The target is a DUF2283 domain-containing protein from Brevibacterium.

Target sequence: MNFDYTLDPDNQISYFSMGETDFQNRPVITLHSVSRNDPQVNVDFIEDGKFIGIEILAYEKYFSEDMLHKLTGGTAGNVTLLFLNDRLYFGEAESGSVEKEILLRSTLSDLEACCIFSDQGTLVAVELPEAVHF

Starting antibody Fv, with each chain numbered sequentially: VH: QVQLVQSGAEVKKPGASVKVSCKASGYTSDFYEMHWVRQAPGQGLEWMGYIAMAINLKKYAQNFQDRVTMTRDTSISTAYMELSRLRSDDTAVYYCARKWTDFDTLIMREYWGQGTTVTVSS VL: DIVMSQSPSSLSASVGDRVTITCKSSQSFTESPFRSKRLAWYQQKPGKSPKLLIYWASKRASGVPDRFSGSGSGTDFTLTISSLQPEDFATYYCQQYNFDHTFGQGTKLEIK

Predicted complex (target, then binder):
Amino acid sequence: MNFDYTLDPDNQISYFSMGETDFQNRPVITLHSVSRNDPQVNVDFIEDGKFIGIEILAYEKYFSEDMLHKLTGGTAGNVTLLFLNDRLYFGEAESGSVEKEILLRSTLSDLEACCIFSDQGTLVAVELPEAVHF
Amino acid sequence: QVQLVQSGAEVKKPGASVKVSCKASGYTSDFYEMHWVRQAPGQGLEWMGYIAMAINLKKYAQNFQDRVTMTRDTSISTAYMELSRLRSDDTAVYYCARKWTDFDTLIMREYWGQGTTVTVSS
Amino acid sequence: DIVMSQSPSSLSASVGDRVTITCKSSQSFTESPFRSKRLAWYQQKPGKSPKLLIYWASKRASGVPDRFSGSGSGTDFTLTISSLQPEDFATYYCQQYNFDHTFGQGTKLEIK
């Protein structure tokens, strides 16, 4: 899947979105990391499942070198990410890694997502809600 | 129609290794996970791990992490599971299962191979 | 490691009966880091590969008859067959597929 991305290296904020959609005057629902002690990842939706984008804080800490090398446009550009079995992958993963999952929720929706991290602390994937559509 | 064809039955001695193949035919996309599940005689199902074919991502069950290796050759749509340091309680039928979600419909699809019998005896 | 415990271990029923099989997890699916709906049900007939019946706790797989339904949350999950048919005699397994994948020990459904 093709994504537009922006990076803010000074604040360590990354954002990935699938082009512009008409979402003026429609409520946005954001699934947030449940614990403040976890890596902060936010997934934005319109109305119960229309995907908008993913925000990843401290991205240099959590992106693998493979993922960083895919961001060839500097602080803004395009990247192709694999989507498979509800998971959006951030780079290619190492074999046999122990995974940590971090739950993403909102008090405004029954939607759930999670982030999957490798045994080396890198972001492997964001697993989107079963109700997601693009 | 997707079909999964596994390699034939094997008889092994304790301490040896076995490598089971699983070839997907009738569809050439690499956008799927190949899961491996075994079943000892008269026993239930035991998940061993998976490989995401397109990106070579692997996840192994903890009980097998020290002994299992999953690989693939996408040019022939084939996944492999190798189990080393075999012992008698590794005697089982080993299944592959192709699992993917259709992007447009969000329907999860799952096809199973016919199973490969591995017998470990001295 | 999550343990999935099924009950009953075996069950005898007649064609037309309503059958319920339960699956209990050692950890709640509502607690971090678990996804609340990562539970599946499988059917396996003797000498055959398993067949997926239900995923996401309650969604029927393609081609699965309406008489099969799944429900539950937290630690307790249920597979229901609303009107048992002759072809439904099999062994049924639940599976959690959050981190590791874990099958229950199975429930054998036999004709009475």

All structures and outcomes here are computed predictions, and none has been tested by experiment.

## Mutant 1

Problem: In the starting template, VH T101 hydrogen-bonds to target N85, and VL S36 to target E112. What do VH T101I and VL S36T do?

Solution: The predicted effect is negative, and the template stays. No reliable complex emerges, though losing the VH hydroxyl may contribute.

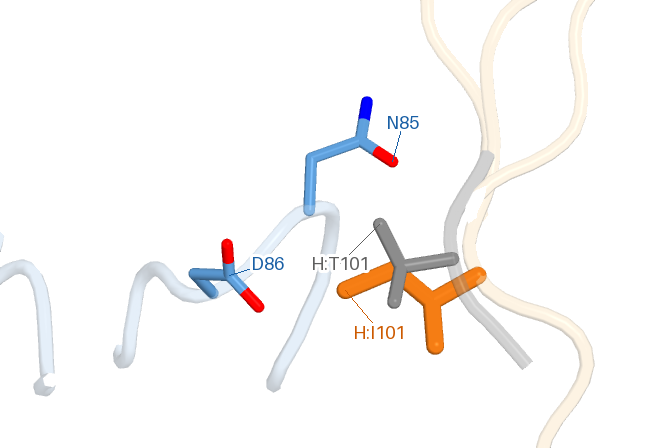
VH T101I overlaid on the template's pose near target N85 and D86, with the old side chain gray, the new orange and target residues blue. Dashes in these pictures mark polar contacts in a single prediction; some don't hold up in repeat predictions, and the text doesn't count them.

## Mutant 2

Problem: VH W100 grazes target N85, while VH M108 has no consistent contact. How does VH W100E/M108R fare?

Solution: It is expected to be a much stronger binder and becomes the template. VH R108 forms a salt bridge with target D86, which VL R38 gives up. The new charge pair plausibly helps, but neither substitution is tested alone, and VH E100 still only grazes target N85.

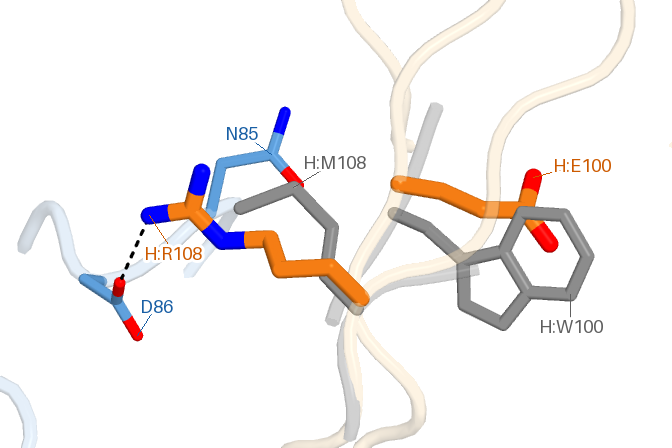
VH W100E/M108R beside target N85 and D86.

## Mutant 3

Problem: The VH K99 backbone hydrogen-bonds to target N85, and VL S36 bonds to target E112. What follows from VH K99L with VL S36H?

Solution: The predicted effect is strongly negative, so both are dropped. The antibody cannot be placed with confidence, leaving the cause open.

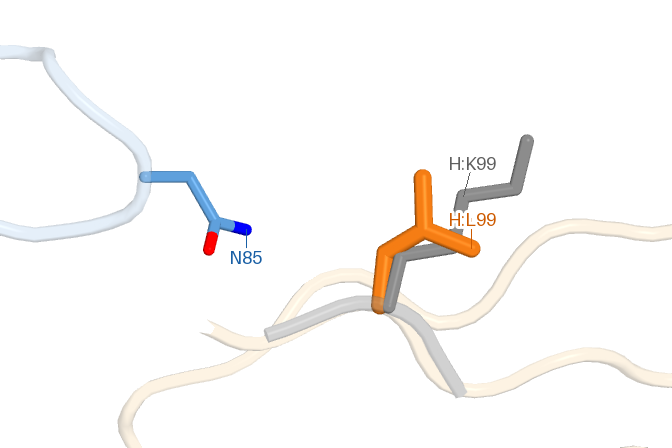
VH K99L overlaid on the template's pose near target N85.

## Mutant 4

Problem: VH K58 pairs backbones with target G96 and V98, VH K99 bonds to target N85, and VL F99 rests against target E101. What about VH K58E/K99Y with VL F99K?

Solution: A much weaker binder is expected, and the template stands. There is no dependable pose, but removing two VH positive charges may suit this acidic target poorly.

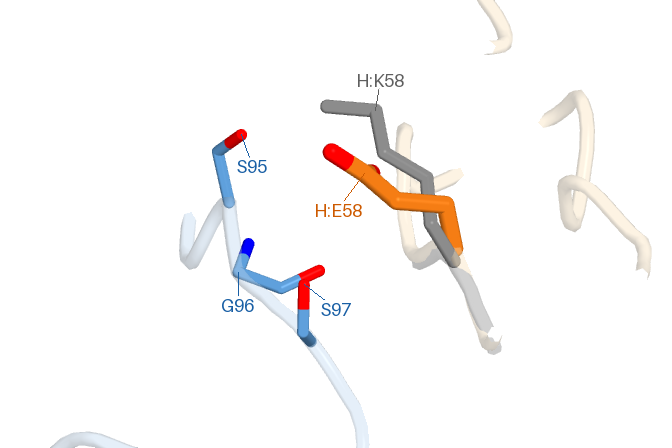
VH K58E overlaid on the template's pose near target S95, G96 and S97.

## Mutant 5

Problem: VH E100 brushes target N85, and VL P33 brushes target L103. How do VH E100S and VL P33E compare?

Solution: Their predicted effect is negative, and neither is kept. VL E33 gains a backbone hydrogen bond to target E112, but VH L57 and K58 lose contacts along target G96 to V98. Those losses may outweigh the gains.

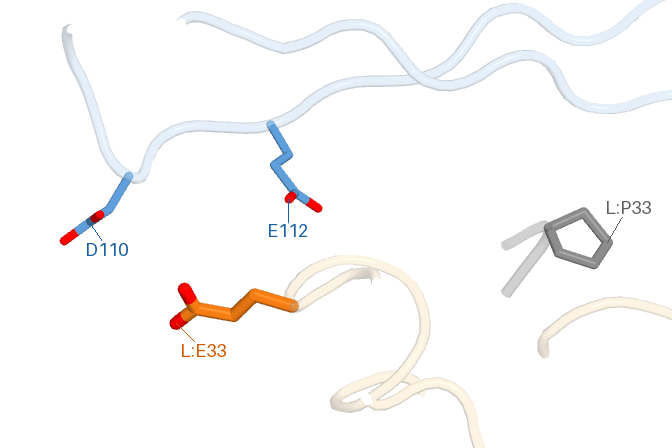
VL P33E near target D110 and E112, with the template overlaid on the new pose.

## Mutant 6

Problem: VH N56 skims target S95 and G96, and the VH K99 backbone bonds to target N85. What does VH N56S/K99Y do?

Solution: Predicted binding is much weaker, so the template remains. No trustworthy pose shows why, although replacing VH K99 is a feature shared with mutants 3 and 4.

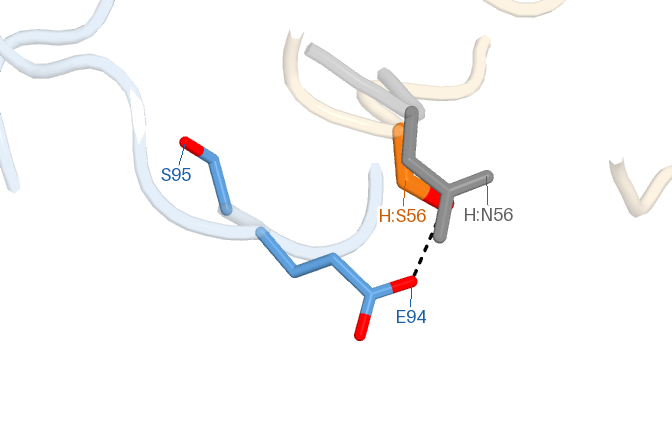
VH N56S beside target E94 and S95.

## Mutant 7

Problem: VH L57 nestles against target S97, V98 and V124, while VL R38 forms a salt bridge with target E127. What happens with VH L57N and VL R38V?

Solution: The predicted effect is strongly negative, and both are discarded. The docking is uncertain, but giving up both a hydrophobic contact and a charge pair is a likely cause.

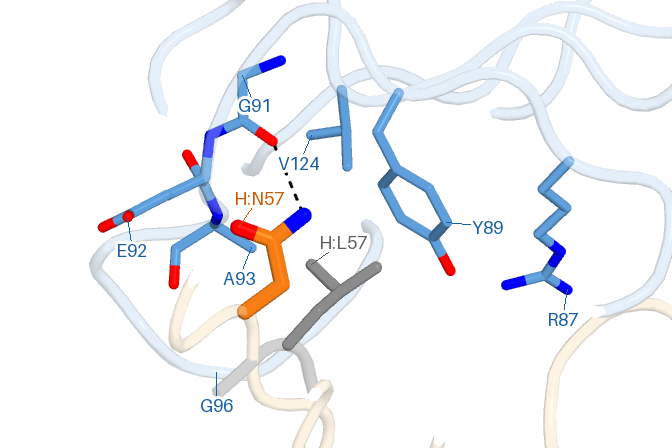
VH L57N among target residues including Y89, G96 and V124.

## Mutant 8

Problem: VH N56 skims target S95 and G96, VH T101 hydrogen-bonds to target N85, and the VL F34 backbone bonds to target R105. How does VH N56G/T101S with VL F34Q fare?

Solution: This mutant is expected to be a stronger binder and becomes the template. VH S101 still bonds to target N85, VL Q34 lies against target E112, and VH K58 gains a bond to the target S95 backbone. Glycine may let the VH loop settle, but the credit cannot be divided.

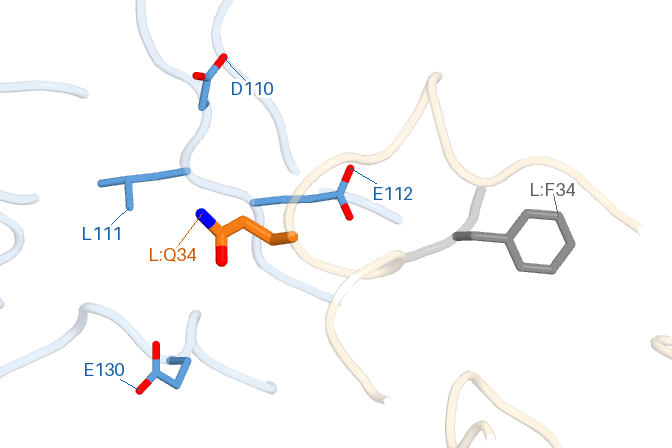
VL F34Q near target D110, L111, E112 and E130, with the template overlaid on the new pose.

## Mutant 9

Problem: VH G56 grazes target G96, VH R108 engages target N85 and D86, and VL Q34 contacts target E112. What comes of VH G56N/R108Y with VL Q34Y?

Solution: A much weaker binder is predicted, and the template holds. VH Y108 only brushes target N85, and VL Y34 hardly reaches target E112. Tyrosine cannot replace the salt bridge to target D86, which probably contributes.

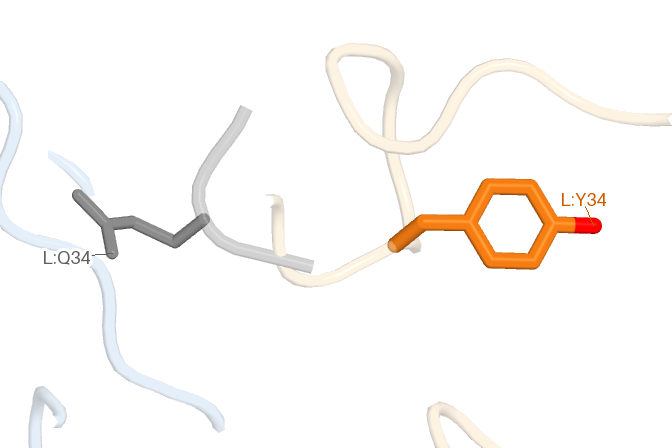
VL Q34Y with the template overlaid on the new pose and no target residue close enough to draw.

## Mutant 10

Problem: VH Y50 hydrogen-bonds to target R87, while VL R35 contacts target L103 and pairs with target E127. What do VH Y50F and VL R35K do?

Solution: The predicted effect is negative, so neither carries forward. VL K35 forms salt bridges with target E101 and E127, but VH F50 has no lasting contact. The missing hydroxyl is a plausible cause.

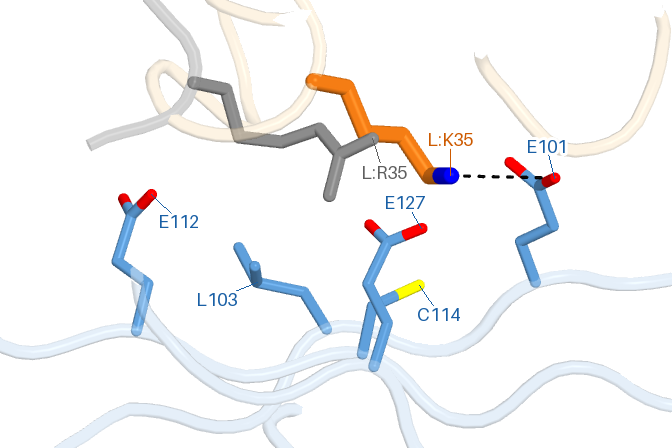
VL R35K among target E101, L103, E112, C114 and E127.

## Mutant 11

Problem: VH Y32 lightly touches target L84, and VL S32 hydrogen-bonds to target E112. What about VH Y32G with VL S32R?

Solution: This is expected to be a much weaker binder and is set aside. No reliable complex is modelled. Glycine might loosen the VH loop, or arginine might crowd a site that fits serine.

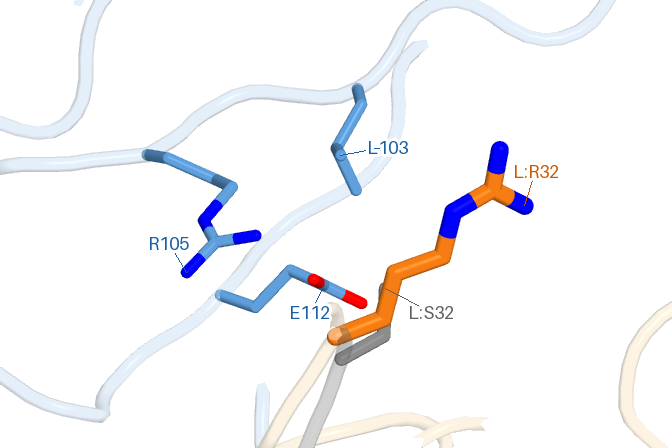
VL S32R near target L103, R105 and E112.

## Mutant 12

Problem: VH Y50 bonds to target R87, and VH E100 grazes target L84 and N85. How does VH Y50I/E100V compare?

Solution: The predicted effect is strongly negative, leaving the template unchanged. The pose is unresolved, but as in mutant 10, losing the hydroxyl that meets target R87 may matter.

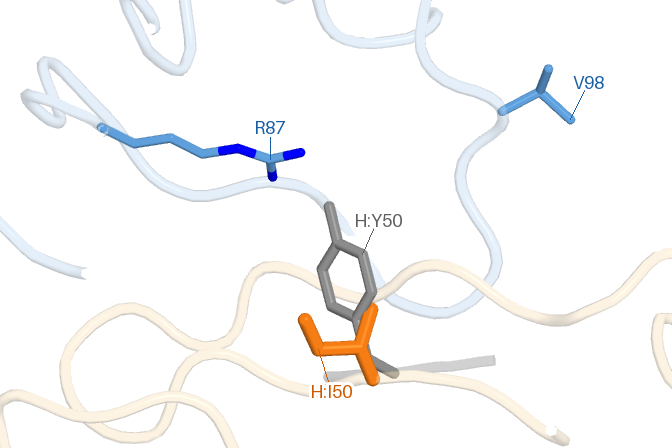
VH Y50I beside target R87 and V98.

## Mutant 13

Problem: The VH K99 backbone bonds to target N85, and VL Q34 lies against target E112. What follows from VH K99Y with VL Q34F?

Solution: A weaker binder is expected, and the template stays. VH Y99 keeps the backbone bond, while VL F34 only skims target L103 and R105. VH R108 loses its packing against target N85, so tyrosine may disturb their shared loop.

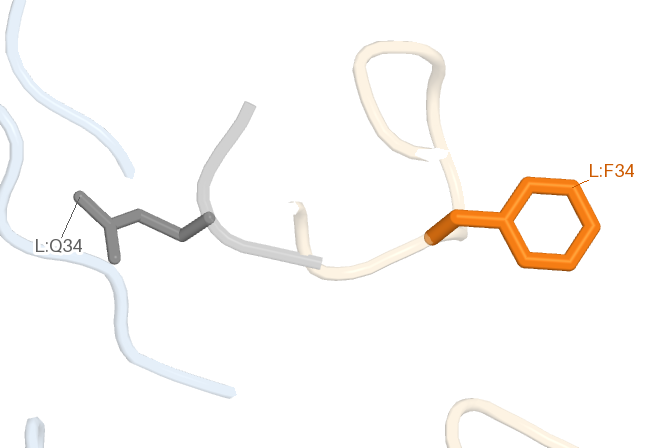
VL Q34F with the template overlaid on the new pose and no target residue within drawing range.

## Mutant 14

Problem: VH A52 just reaches target Y89, and VL Q34 contacts target E112. What do VH A52V and VL Q34F do?

Solution: The predicted effect is positive, making this the template. The larger VH V52 presses against target Y89. VL F34 makes a backbone bond to target E112 and lies across target E112, A113, C114, E127 and P129. Better packing probably helps, but the same phenylalanine makes little contact in mutant 13, so its value seems to depend on context.

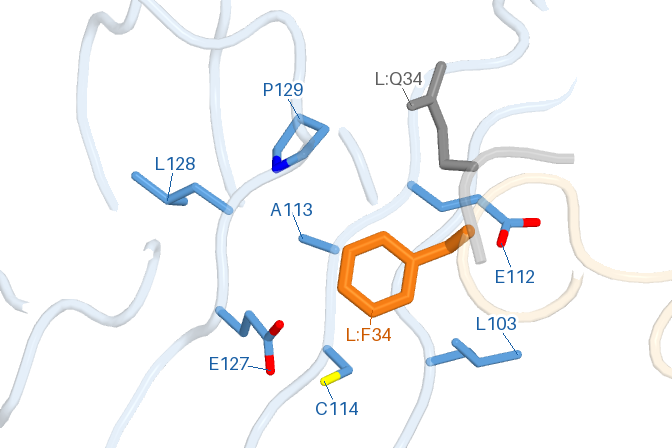
VL Q34F among target residues including E112, A113, C114, E127 and P129.

## Mutant 15

Problem: VH L57 contacts target S97, V98 and V124, while VL R35 touches target L103 and bonds to the target E101 backbone. How do VH L57Y and VL R35K fare?

Solution: Predicted binding is weaker, and both are dropped. VL K35 pairs with target E101, VH Y57 shifts toward target Y89 and A93, and VH K58 loses its backbone bonds to target G96 and V98. The bulky ring may pry that pairing apart.

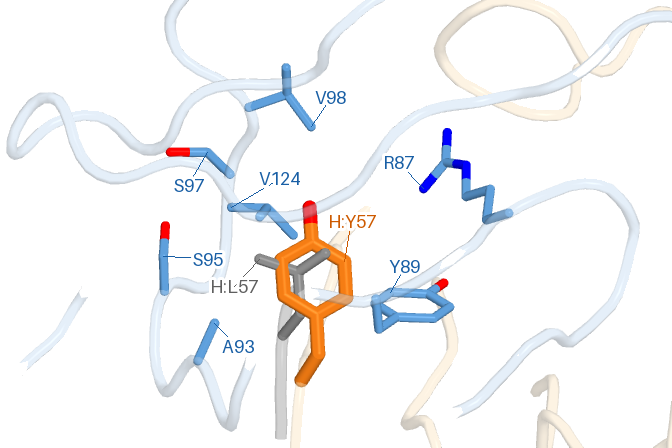
VH L57Y among target residues including Y89, A93, V98 and V124.

## Mutant 16

Problem: VL R35 contacts target E101 and L103, and VL F99 grazes target E101. What does VL R35K/F99L do?

Solution: The predicted effect is about neutral, so the template stands. VL K35 pairs with target E127 and VL L99 rests against target E101, but VH V52 and K59 lose contacts with target Y89 and E101. Gains and losses appear to cancel.

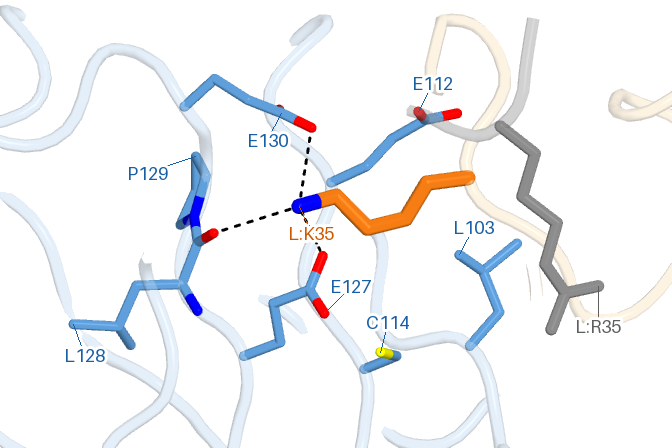
VL R35K among target residues including E112, E127 and L128.

## What the predictions favor

Mutant 14 is the best design overall and is expected to be a much stronger binder than the start. It carries VH A52V/N56G/W100E/T101S/M108R, with VL back at its starting sequence.

Final sequence: VH: QVQLVQSGAEVKKPGASVKVSCKASGYTSDFYEMHWVRQAPGQGLEWMGYIVMAIGLKKYAQNFQDRVTMTRDTSISTAYMELSRLRSDDTAVYYCARKESDFDTLIRREYWGQGTTVTVSS VL: DIVMSQSPSSLSASVGDRVTITCKSSQSFTESPFRSKRLAWYQQKPGKSPKLLIYWASKRASGVPDRFSGSGSGTDFTLTISSLQPEDFATYYCQQYNFDHTFGQGTKLEIK

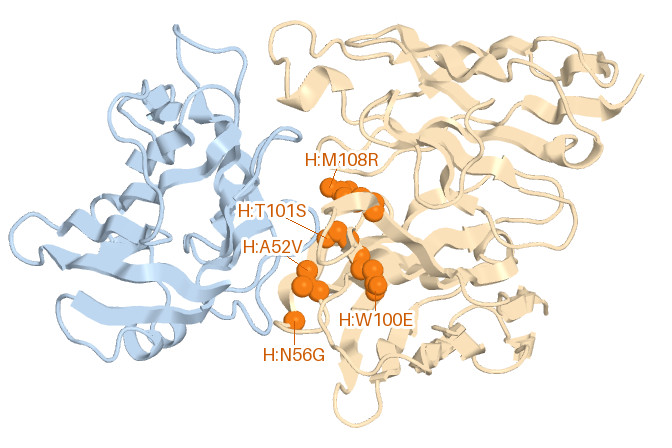
The final complex, with the target pale blue, the binder pale orange and side chains that differ from the start as orange spheres.

The predictions favor positive side chains facing the target's acids: VH R108 at target D86, VH K59 at target E101 and VL R38 at target E127. Around target N85, they favor backbone hydrogen bonds from VH K99 and a small polar residue at VH 101.

Medium-sized hydrophobic residues at VH 52, 55 and 57 suit the patch around target Y89, V98 and V124, with the VH K58 backbone paired alongside. VH Y50 supplies a hydrogen bond to target R87. Near target E112, the favored arrangement is a small hydrogen-bonding VL S32 and an aromatic VL F34.

The predictions argue against replacing VH Y50, K99 or R108, or putting a polar or bulky residue at VH 57. Each of these substitutions comes with others, so the preferences at single positions remain inferences.